Mutational analysis of a nanobody designed against a FluMu domain protein

The target is the Mu-like prophage FluMu N-terminal domain-containing protein from Alteromonadaceae.

Target sequence: MGHGVGPLQEPDMSETTDLTEYECVEPVSHNQKKYLPGAPISLSGKDAAPLLEIKAIKAPDVKTEPVAPVLSELEQLLAVIPDVIEDKANLTGSGLPLVEALTDAVGFDVSADMRNEAWTAFQAKDAE

Starting nanobody, numbered sequentially along the chain: QVQLVESGGGLVQAGDSLRLSCAASGRTRSIIAMAWFRQAPGKEREFVAAITWFGGNTYYADSVRGRFTISKDNAKNTVNLRMNSLKSEDTAIYYCAAITRPNNLPLYSPEAYDYWGQGTQVTVSS

Predicted structure:
């Protein structure tokens, strides 16, 4: 956003800070204060959004209308892995799914870190 | 190709509890989320609850929050819906649904789900 006071266009919606209480899932530093997992933290919507995206905080159980739940990028990667790994041409020499094969399957850019996280989660599901 | 089979429906009294189960078979490794929807006569199909397979995150329609609990059993590839404090307005055919392909649709949207069960009837009498 990066828009404190623009000369234009933000609707006449409230510009006051509306804070919502969240629960930290991972250690969070905000406004020079550290919050441990399980601690409450009060954040504006814009400060909360990136932390929600990486799941460092979670929303309270009962509040106003929740954000529409969608599959995360990780969940979408996990959906395509079974098909991707059936073709050995889609694997690295060490047996990991190729980032480019995953990118083609999900339709968004996939980093090596995302591939590694998804692969680890996939193997944990299969390890029964 | 995934098959979903619901069970546990029936006739109960208002205030009772009931547990629905949905067993998945076939290519279950591709399942990333499962949900319950319901449809009462003359009404549109409505979202009830969803659970993501990785992480186990749960989501509920406001009309059932606090009364219904969705859960999963990884070993059996089964999703359950425990329904407490049932009301006559909970009467409907309950459908199990699964997501096996990536999409960016809301989990409460039926269009997000590519496999559906046949449905099981729940009837709540007063």
């Amino acid at each position: 956003m990066g828009h404190g006071v623009g000369p234009l266009q933000e609707p006449d919606m409230s510009e006051t800070t509306d804070l919502t209480e969240y629960e930290c899932v991972e250690p969070v530093s905000h406004n020079q204060k550290k919050y441990l997992p399980g601690a409450p933290i009060s954040l504006s919507g814009k400060d909360a959004a990136p932390l929600l995206e990486i799941k460092a905080i979670k929303a309270p159980d009962v509040k106003t209308e929740p954000v529409a739940p969608v599959l995360s990028e990780l969940e979408q990667l996990l959906a395509v892995i079974p098909d991707v790994i059936e073709d050995k041409a889609n694997l690295t020499g060490s047996g990991l799914p190729l980032v480019e094969a995953l990118t083609d399957a999900v339709g968004f850019d996939v980093s090596a870190d995302m591939r590694n996280e998804a692969w680890t989660a996939f193997q944990a599901k299969d390890a029964e | 190709q995934v098959q979903l089979v619901e069970s546990g429906g029936g006739l109960v009294q208002a205030g009772d509890s009931l547990r629905l189960s949905c067993a998945a078979s076939g290519r279950t490794r591709s399942i990333i989320a499962m949900a319950w929807f319901r449809q009462a006569p003359g009404k549109e199909r409505e979202f009830v609850a969803a659970i993501t397979w990785f992480g186990g995150n749960t989501y509920y329609a406001d009309s059932v929050r606090g009364r219904f609990t969705i859960s999963k059993d990884n070993a059996k590839n089964t999703v359950n819906l425990r329904m407490n404090s049932l009301k006559s307005e909970d009467t409907a055919i309950y459908y199990c649904a699964a997501i096996t392909r990536p999409n960016n649709l809301p989990l409460y949207s039926p269009e997000a789900y590519d496999y559906w069960g046949q449905g099981t009837q729940v009837t709540v009498s007063s």

All structures and binding outcomes described here are computational predictions, and none has been measured.

1. The double mutant F54V/P106G is a poorer predicted binder than the starting design, which remains the working design. In CDR2, Phe54 lies against target Leu78 and Lys125, while Pro106 in CDR3 meets target Ala68. The mutant cannot be placed reliably on the target. Valine shrinks the first side chain, and glycine removes the second and may loosen the loop, but their effects cannot be separated.

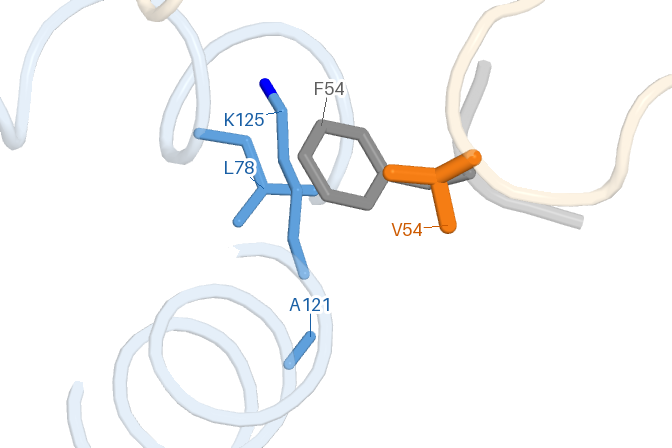
F54V near target Leu78, Ala121 and Lys125, with the old side chain in gray, the new one in orange and target residues in blue. Here and below, any dashes link polar atoms that lie close in one sampled model; a bond that most other predictions lack is treated as absent in the text.

2. Combining F54S with L107K is predicted to impair binding, and both are discarded. Leu107 in CDR3 forms a backbone hydrogen bond with target Pro69 and rests against Pro69 and Leu71. The mutant's binding mode is uncertain. Each mutation puts a polar group in place of a hydrophobic contact, so either could be responsible.

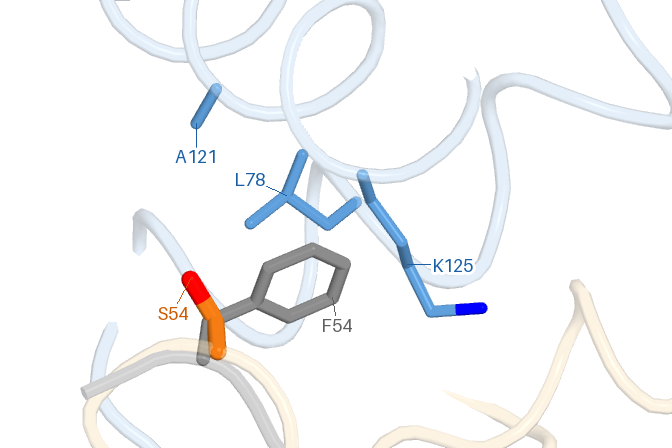
F54S beside target Leu78, Ala121 and Lys125, with the mutant overlaid on the earlier pose.

3. Y108F leaves predicted affinity about the same and is not adopted. Phenylalanine at this CDR3 position covers target Ala68 and Pro69 as tyrosine does, suggesting that the hydroxyl contributes little.

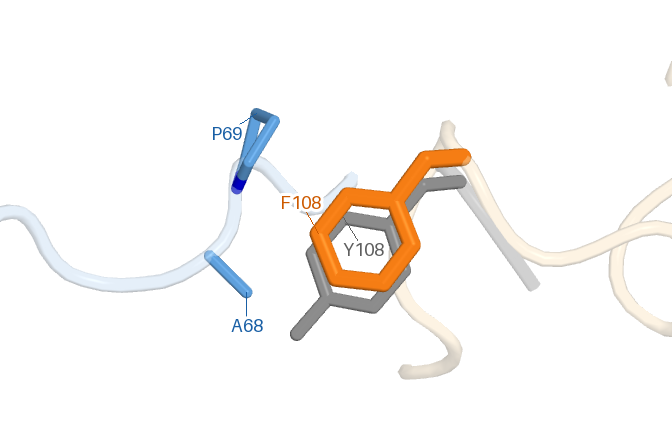
Y108F with target Ala68 and Pro69.

4. The calculation is indifferent to N103S, so the working design keeps Asn103. Both small polar residues only graze target Leu71 and Gln76 from CDR3, leaving little to gain or lose.

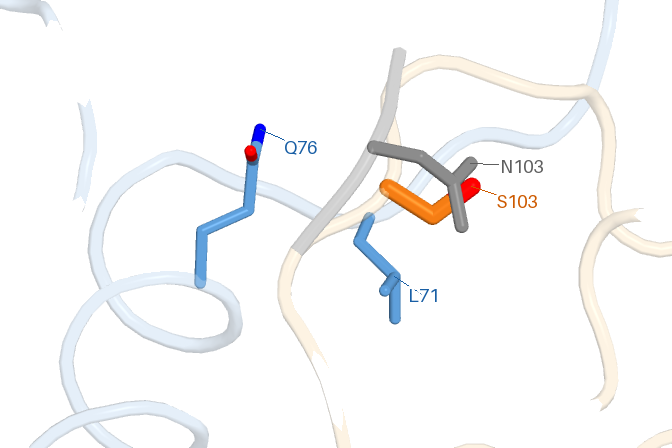
N103S with target Leu71 and Gln76.

5. S30T makes no appreciable difference to predicted binding and is set aside. Ser30 in CDR1 sits just within reach of target Ala79 and Pro82. Threonine, larger by a methyl group, makes firmer contact with Pro82, apparently too small a gain to matter.

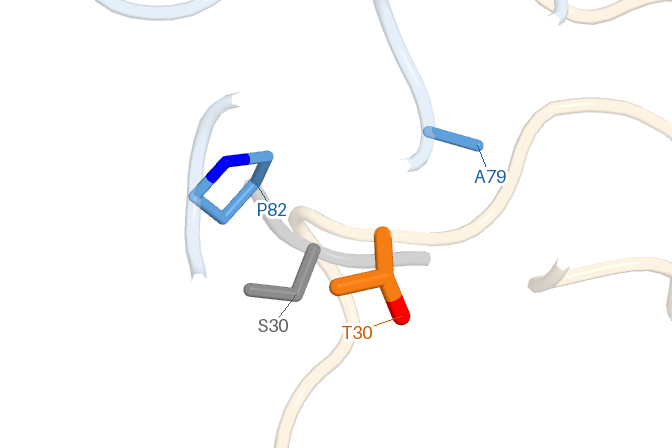
S30T with target Ala79 and Pro82.

6. Predicted affinity decreases with A33E, and alanine is retained. This CDR1 residue lightly contacts target Leu71, and the mutant yields no dependable model of the complex. A longer, charged side chain is probably hard to accommodate beside that leucine, particularly on an acidic target.

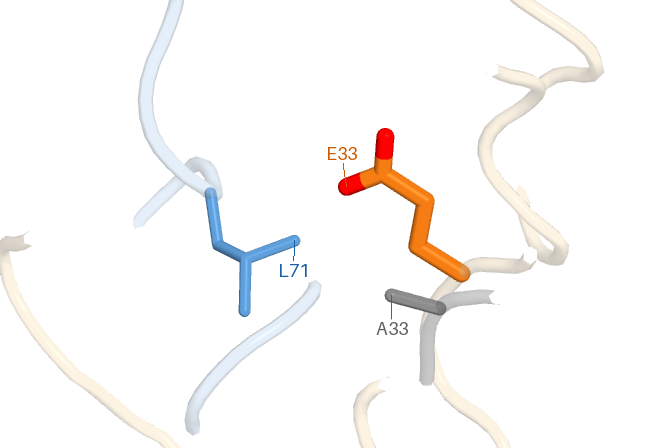
A33E with target Leu71.

7. The pair R27F/P106G is disfavored by the calculation and is dropped. Arg27 in CDR1 forms salt bridges with target Asp83 and Glu86, which phenylalanine cannot make, and glycine again removes the side chain that meets target Ala68. No convincing arrangement of the complex emerges. The lost charge is a plausible cause, but so is P106G, which also appears in the first mutant.

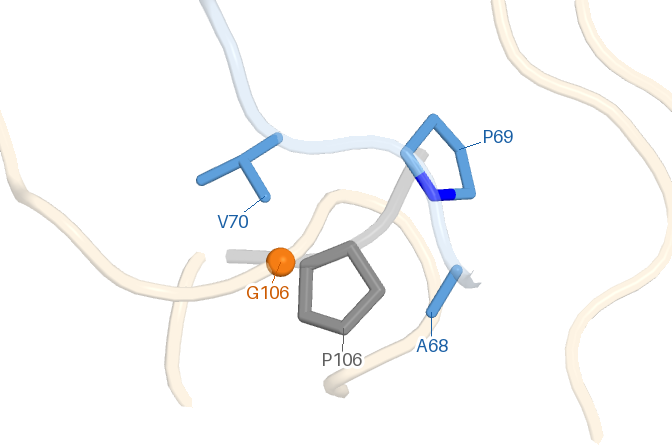
P106G with target Ala68, Pro69 and Val70.

8. L105F together with L107E gives a poorer predicted binder, leaving the working design unchanged. Leu105 in CDR3 only brushes target Pro69 and Val70, whereas Leu107 is seated against target Pro69 and Leu71. The mutant's placement is unresolved. Both charged replacements of Leu107 accompany a predicted loss, hinting that this site needs a hydrophobic residue, although neither is tested alone.

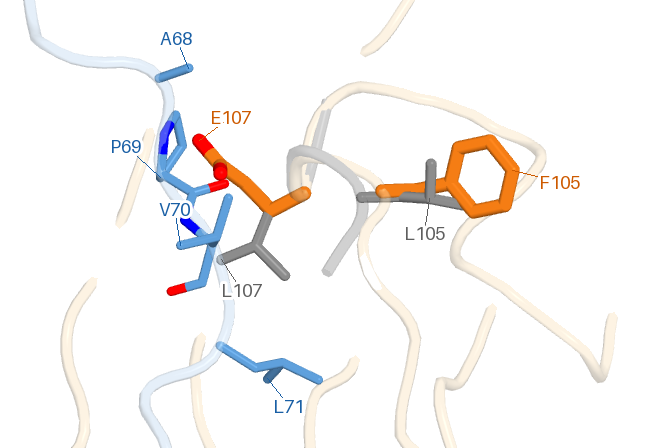
L105F and L107E beside target Ala68, Pro69, Val70 and Leu71, with the mutant overlaid on the earlier pose.

9. With T52R and P106N, predicted affinity increases greatly, and this mutant becomes the working design. Thr52 in CDR2 contacts and hydrogen-bonds to target Glu75. The longer, positively charged arginine forms a salt bridge with Glu75 and also donates a hydrogen bond to the backbone of target Val70. Asn106 preserves the contact with target Ala68. The nanobody shifts, so that its Arg29 meets target Pro82 and its Ser30 hydrogen-bonds to the backbone of target Ala79, while its Asn104 loses a hydrogen bond to target Gln76. The arginine offers the readier explanation, but this mutant alone cannot assign the credit.

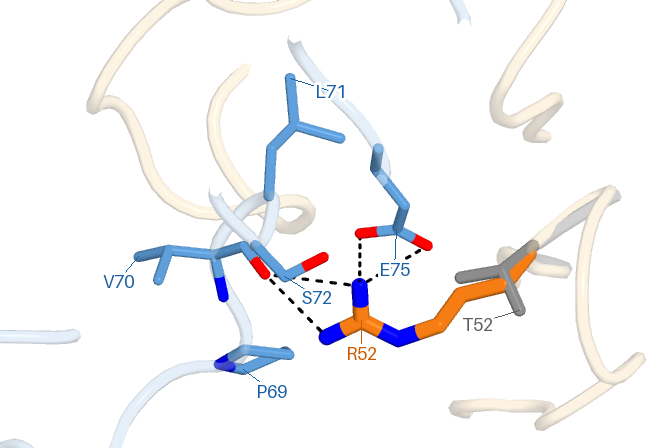
T52R with target Pro69, Val70, Leu71, Ser72 and Glu75, the old binder overlaid on the new pose.

10. F54V, now on its own, is predicted to improve binding and is carried forward. Valine keeps the contacts of phenylalanine with target Leu78 and Lys125, while a backbone hydrogen bond from nanobody Ile31 to Lys125 disappears. These contacts do not explain the gain, though a compact hydrophobic group may fit the shifted pose better. The result casts suspicion on P106G in the first mutant, with the caveat that the background differs.

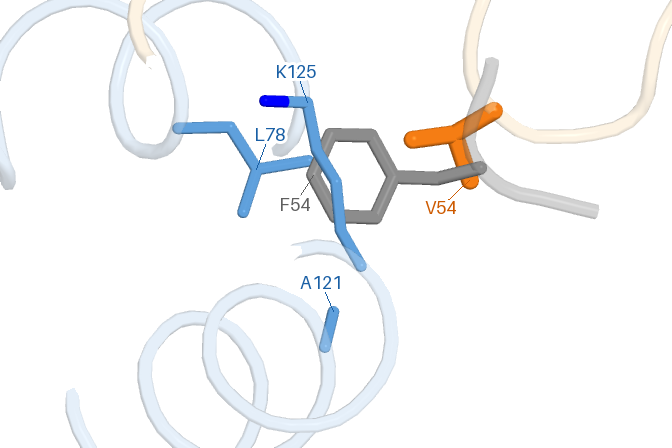
F54V with target Leu78, Ala121 and Lys125.

11. The double mutant S30H/Y59F is about equal to the working design in predicted affinity, and neither mutation is kept. His30 exchanges the serine's hydrogen bond to the target Ala79 backbone for one to target Asp83, and lies against Pro82 and Asp83. In CDR2, Phe59 meets target Pro69 just as tyrosine does. Nanobody Asn104 regains its bond to target Gln76, yet the rearranged contacts bring no net benefit.

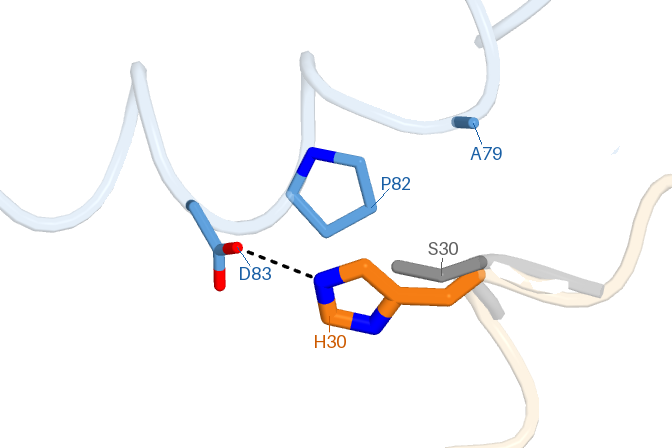
S30H with target Ala79, Pro82 and Asp83.

12. T100K is strongly disfavored by the calculation and is rejected. Thr100 in CDR3 has only marginal contact with target Ala79, yet the mutant cannot be positioned with any certainty. So slight a contact does not account for the loss; lysine may instead disturb the shape of the loop. Added positive charge is evidently no guarantee of better predicted binding to this acidic target.

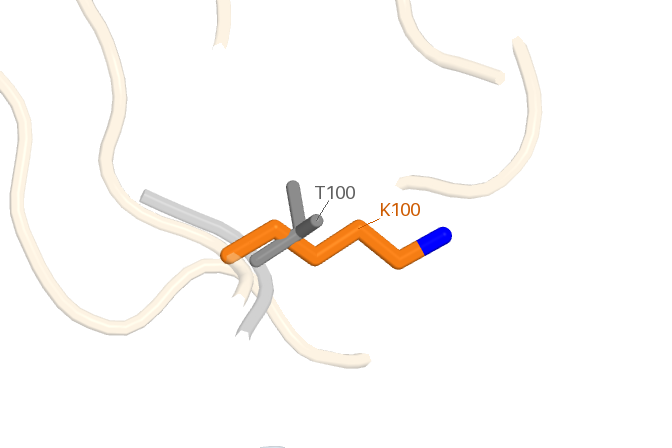
T100K, with no target residue close enough to be drawn.

13. Y108L is a better predicted binder and becomes the working design. Leucine gives up the tyrosine's contact with target Ala68 but keeps that with Pro69, and nanobody Asn104 recovers its hydrogen bond to target Gln76. That bond also returns in S30H/Y59F without benefit, so it is unlikely to be the whole explanation. Since phenylalanine is neutral here in an earlier background, replacing the ring with a smaller aliphatic group may be what lets CDR3 settle.

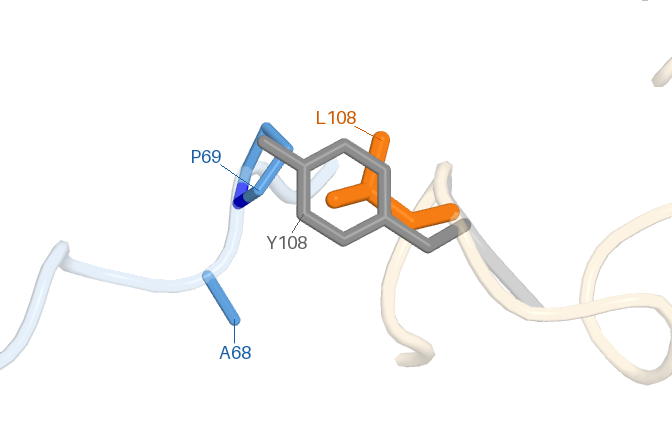
Y108L with target Ala68 and Pro69.

14. Predicted affinity decreases sharply with P102F, so proline stays. Pro102 in CDR3 fits against Gln76 and Val80 on a target helix, and no reliable complex is obtained for the mutant. Phenylalanine may be too bulky for this surface, and it also releases the constraint that proline places on the loop.

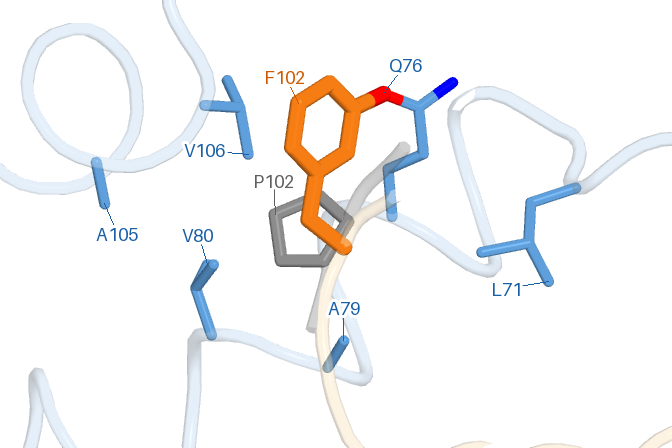
P102F with target Leu71, Gln76, Ala79, Val80, Ala105 and Val106.

15. R29D is predicted to impair binding and is not retained. Aspartate at this CDR1 position keeps the contact with target Pro82 and the backbone hydrogen bond to target Lys125, but the salt bridge to target Asp126 is lost. Because the other contacts survive, the charge reversal is the likely cause, turning attraction to Asp126 into possible repulsion.

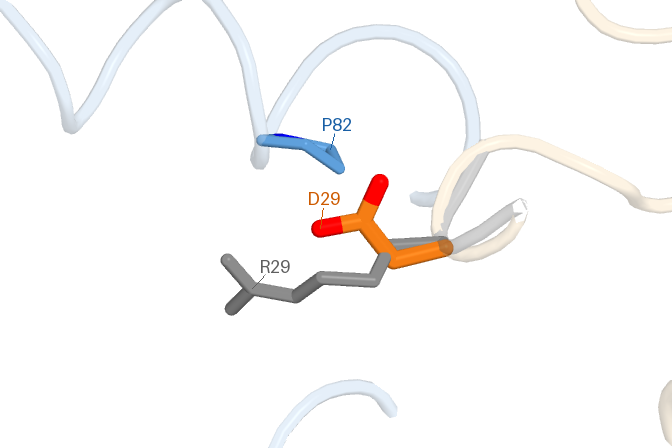
R29D with target Pro82, the old binder overlaid on the new pose.

16. The reversion R52T gives a far poorer predicted binder, and arginine is kept. Threonine still contacts and hydrogen-bonds to target Glu75, but the salt bridge and the bond to the target Val70 backbone are gone. Nanobody Arg29, Ser30 and Asn104 also lose their respective links to target Pro82, Ala79 and Gln76. New contacts of nanobody Ile31, Pro102 and Leu105 with target Lys125, Ala79 and Leu36 do not compensate. With Asn106 present throughout, this mutant isolates Arg52 and supports it as the main source of the earlier large gain.

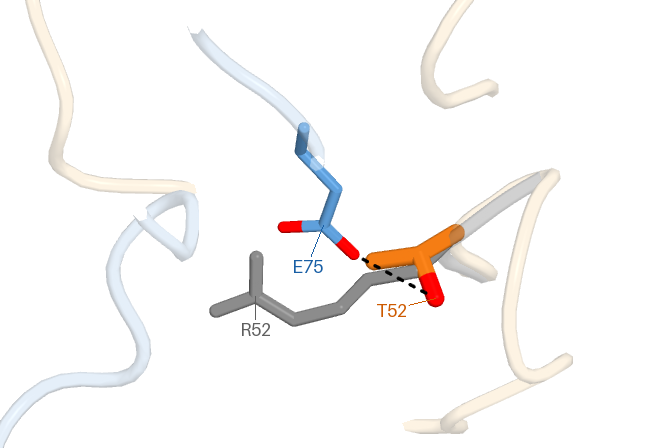
R52T with target Glu75, the old binder overlaid on the new pose.

The best design overall carries T52R, F54V, P106N and Y108L. It is a far better predicted binder than the starting nanobody, and its interface is modelled with confidence.

Final sequence: QVQLVESGGGLVQAGDSLRLSCAASGRTRSIIAMAWFRQAPGKEREFVAAIRWVGGNTYYADSVRGRFTISKDNAKNTVNLRMNSLKSEDTAIYYCAAITRPNNLNLLSPEAYDYWGQGTQVTVSS

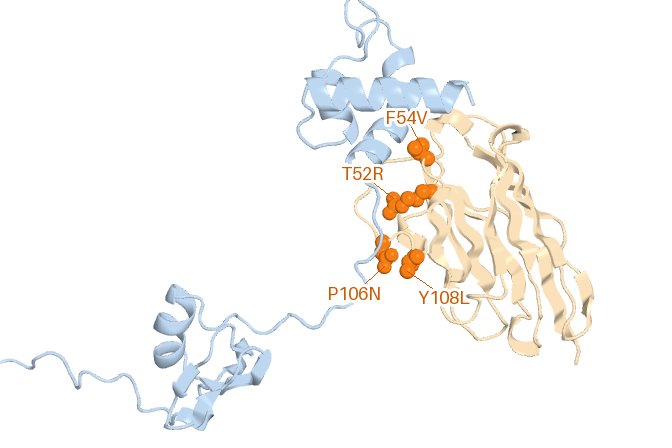
The final complex, with the target in pale blue, the nanobody in pale orange and side chains that differ from the start as orange spheres.

The predictions favor a binder that places positive charge at specific acidic residues of this target. The clearest case is nanobody Arg52, which reaches both target Glu75 and the Val70 backbone. Nanobody Arg29 pairs with target Asp126, and Arg27 with target Asp83 and Glu86, although the contribution of Arg27 is not isolated.

Around these charges, the predictions favor hydrophobic side chains of modest size: Val54 against target Leu78 and Lys125, Leu108 against target Pro69, and Pro102 against target Gln76 and Val80. Nanobody Leu107 lies along the target loop from Pro69 to Leu71, while Ile32 and Ile99, neither of them mutated, also cover target Leu71. Nanobody positions 30, 59 and 103 tolerate the substitutions tried without predicted gain.

The calculation disfavors threonine at nanobody position 52, acidic residues at 29 and 33, lysine at 100 and phenylalanine at 102. Glycine at 106, serine at 54 and a charge at 107 also warrant caution, though the evidence against them comes only from double mutants.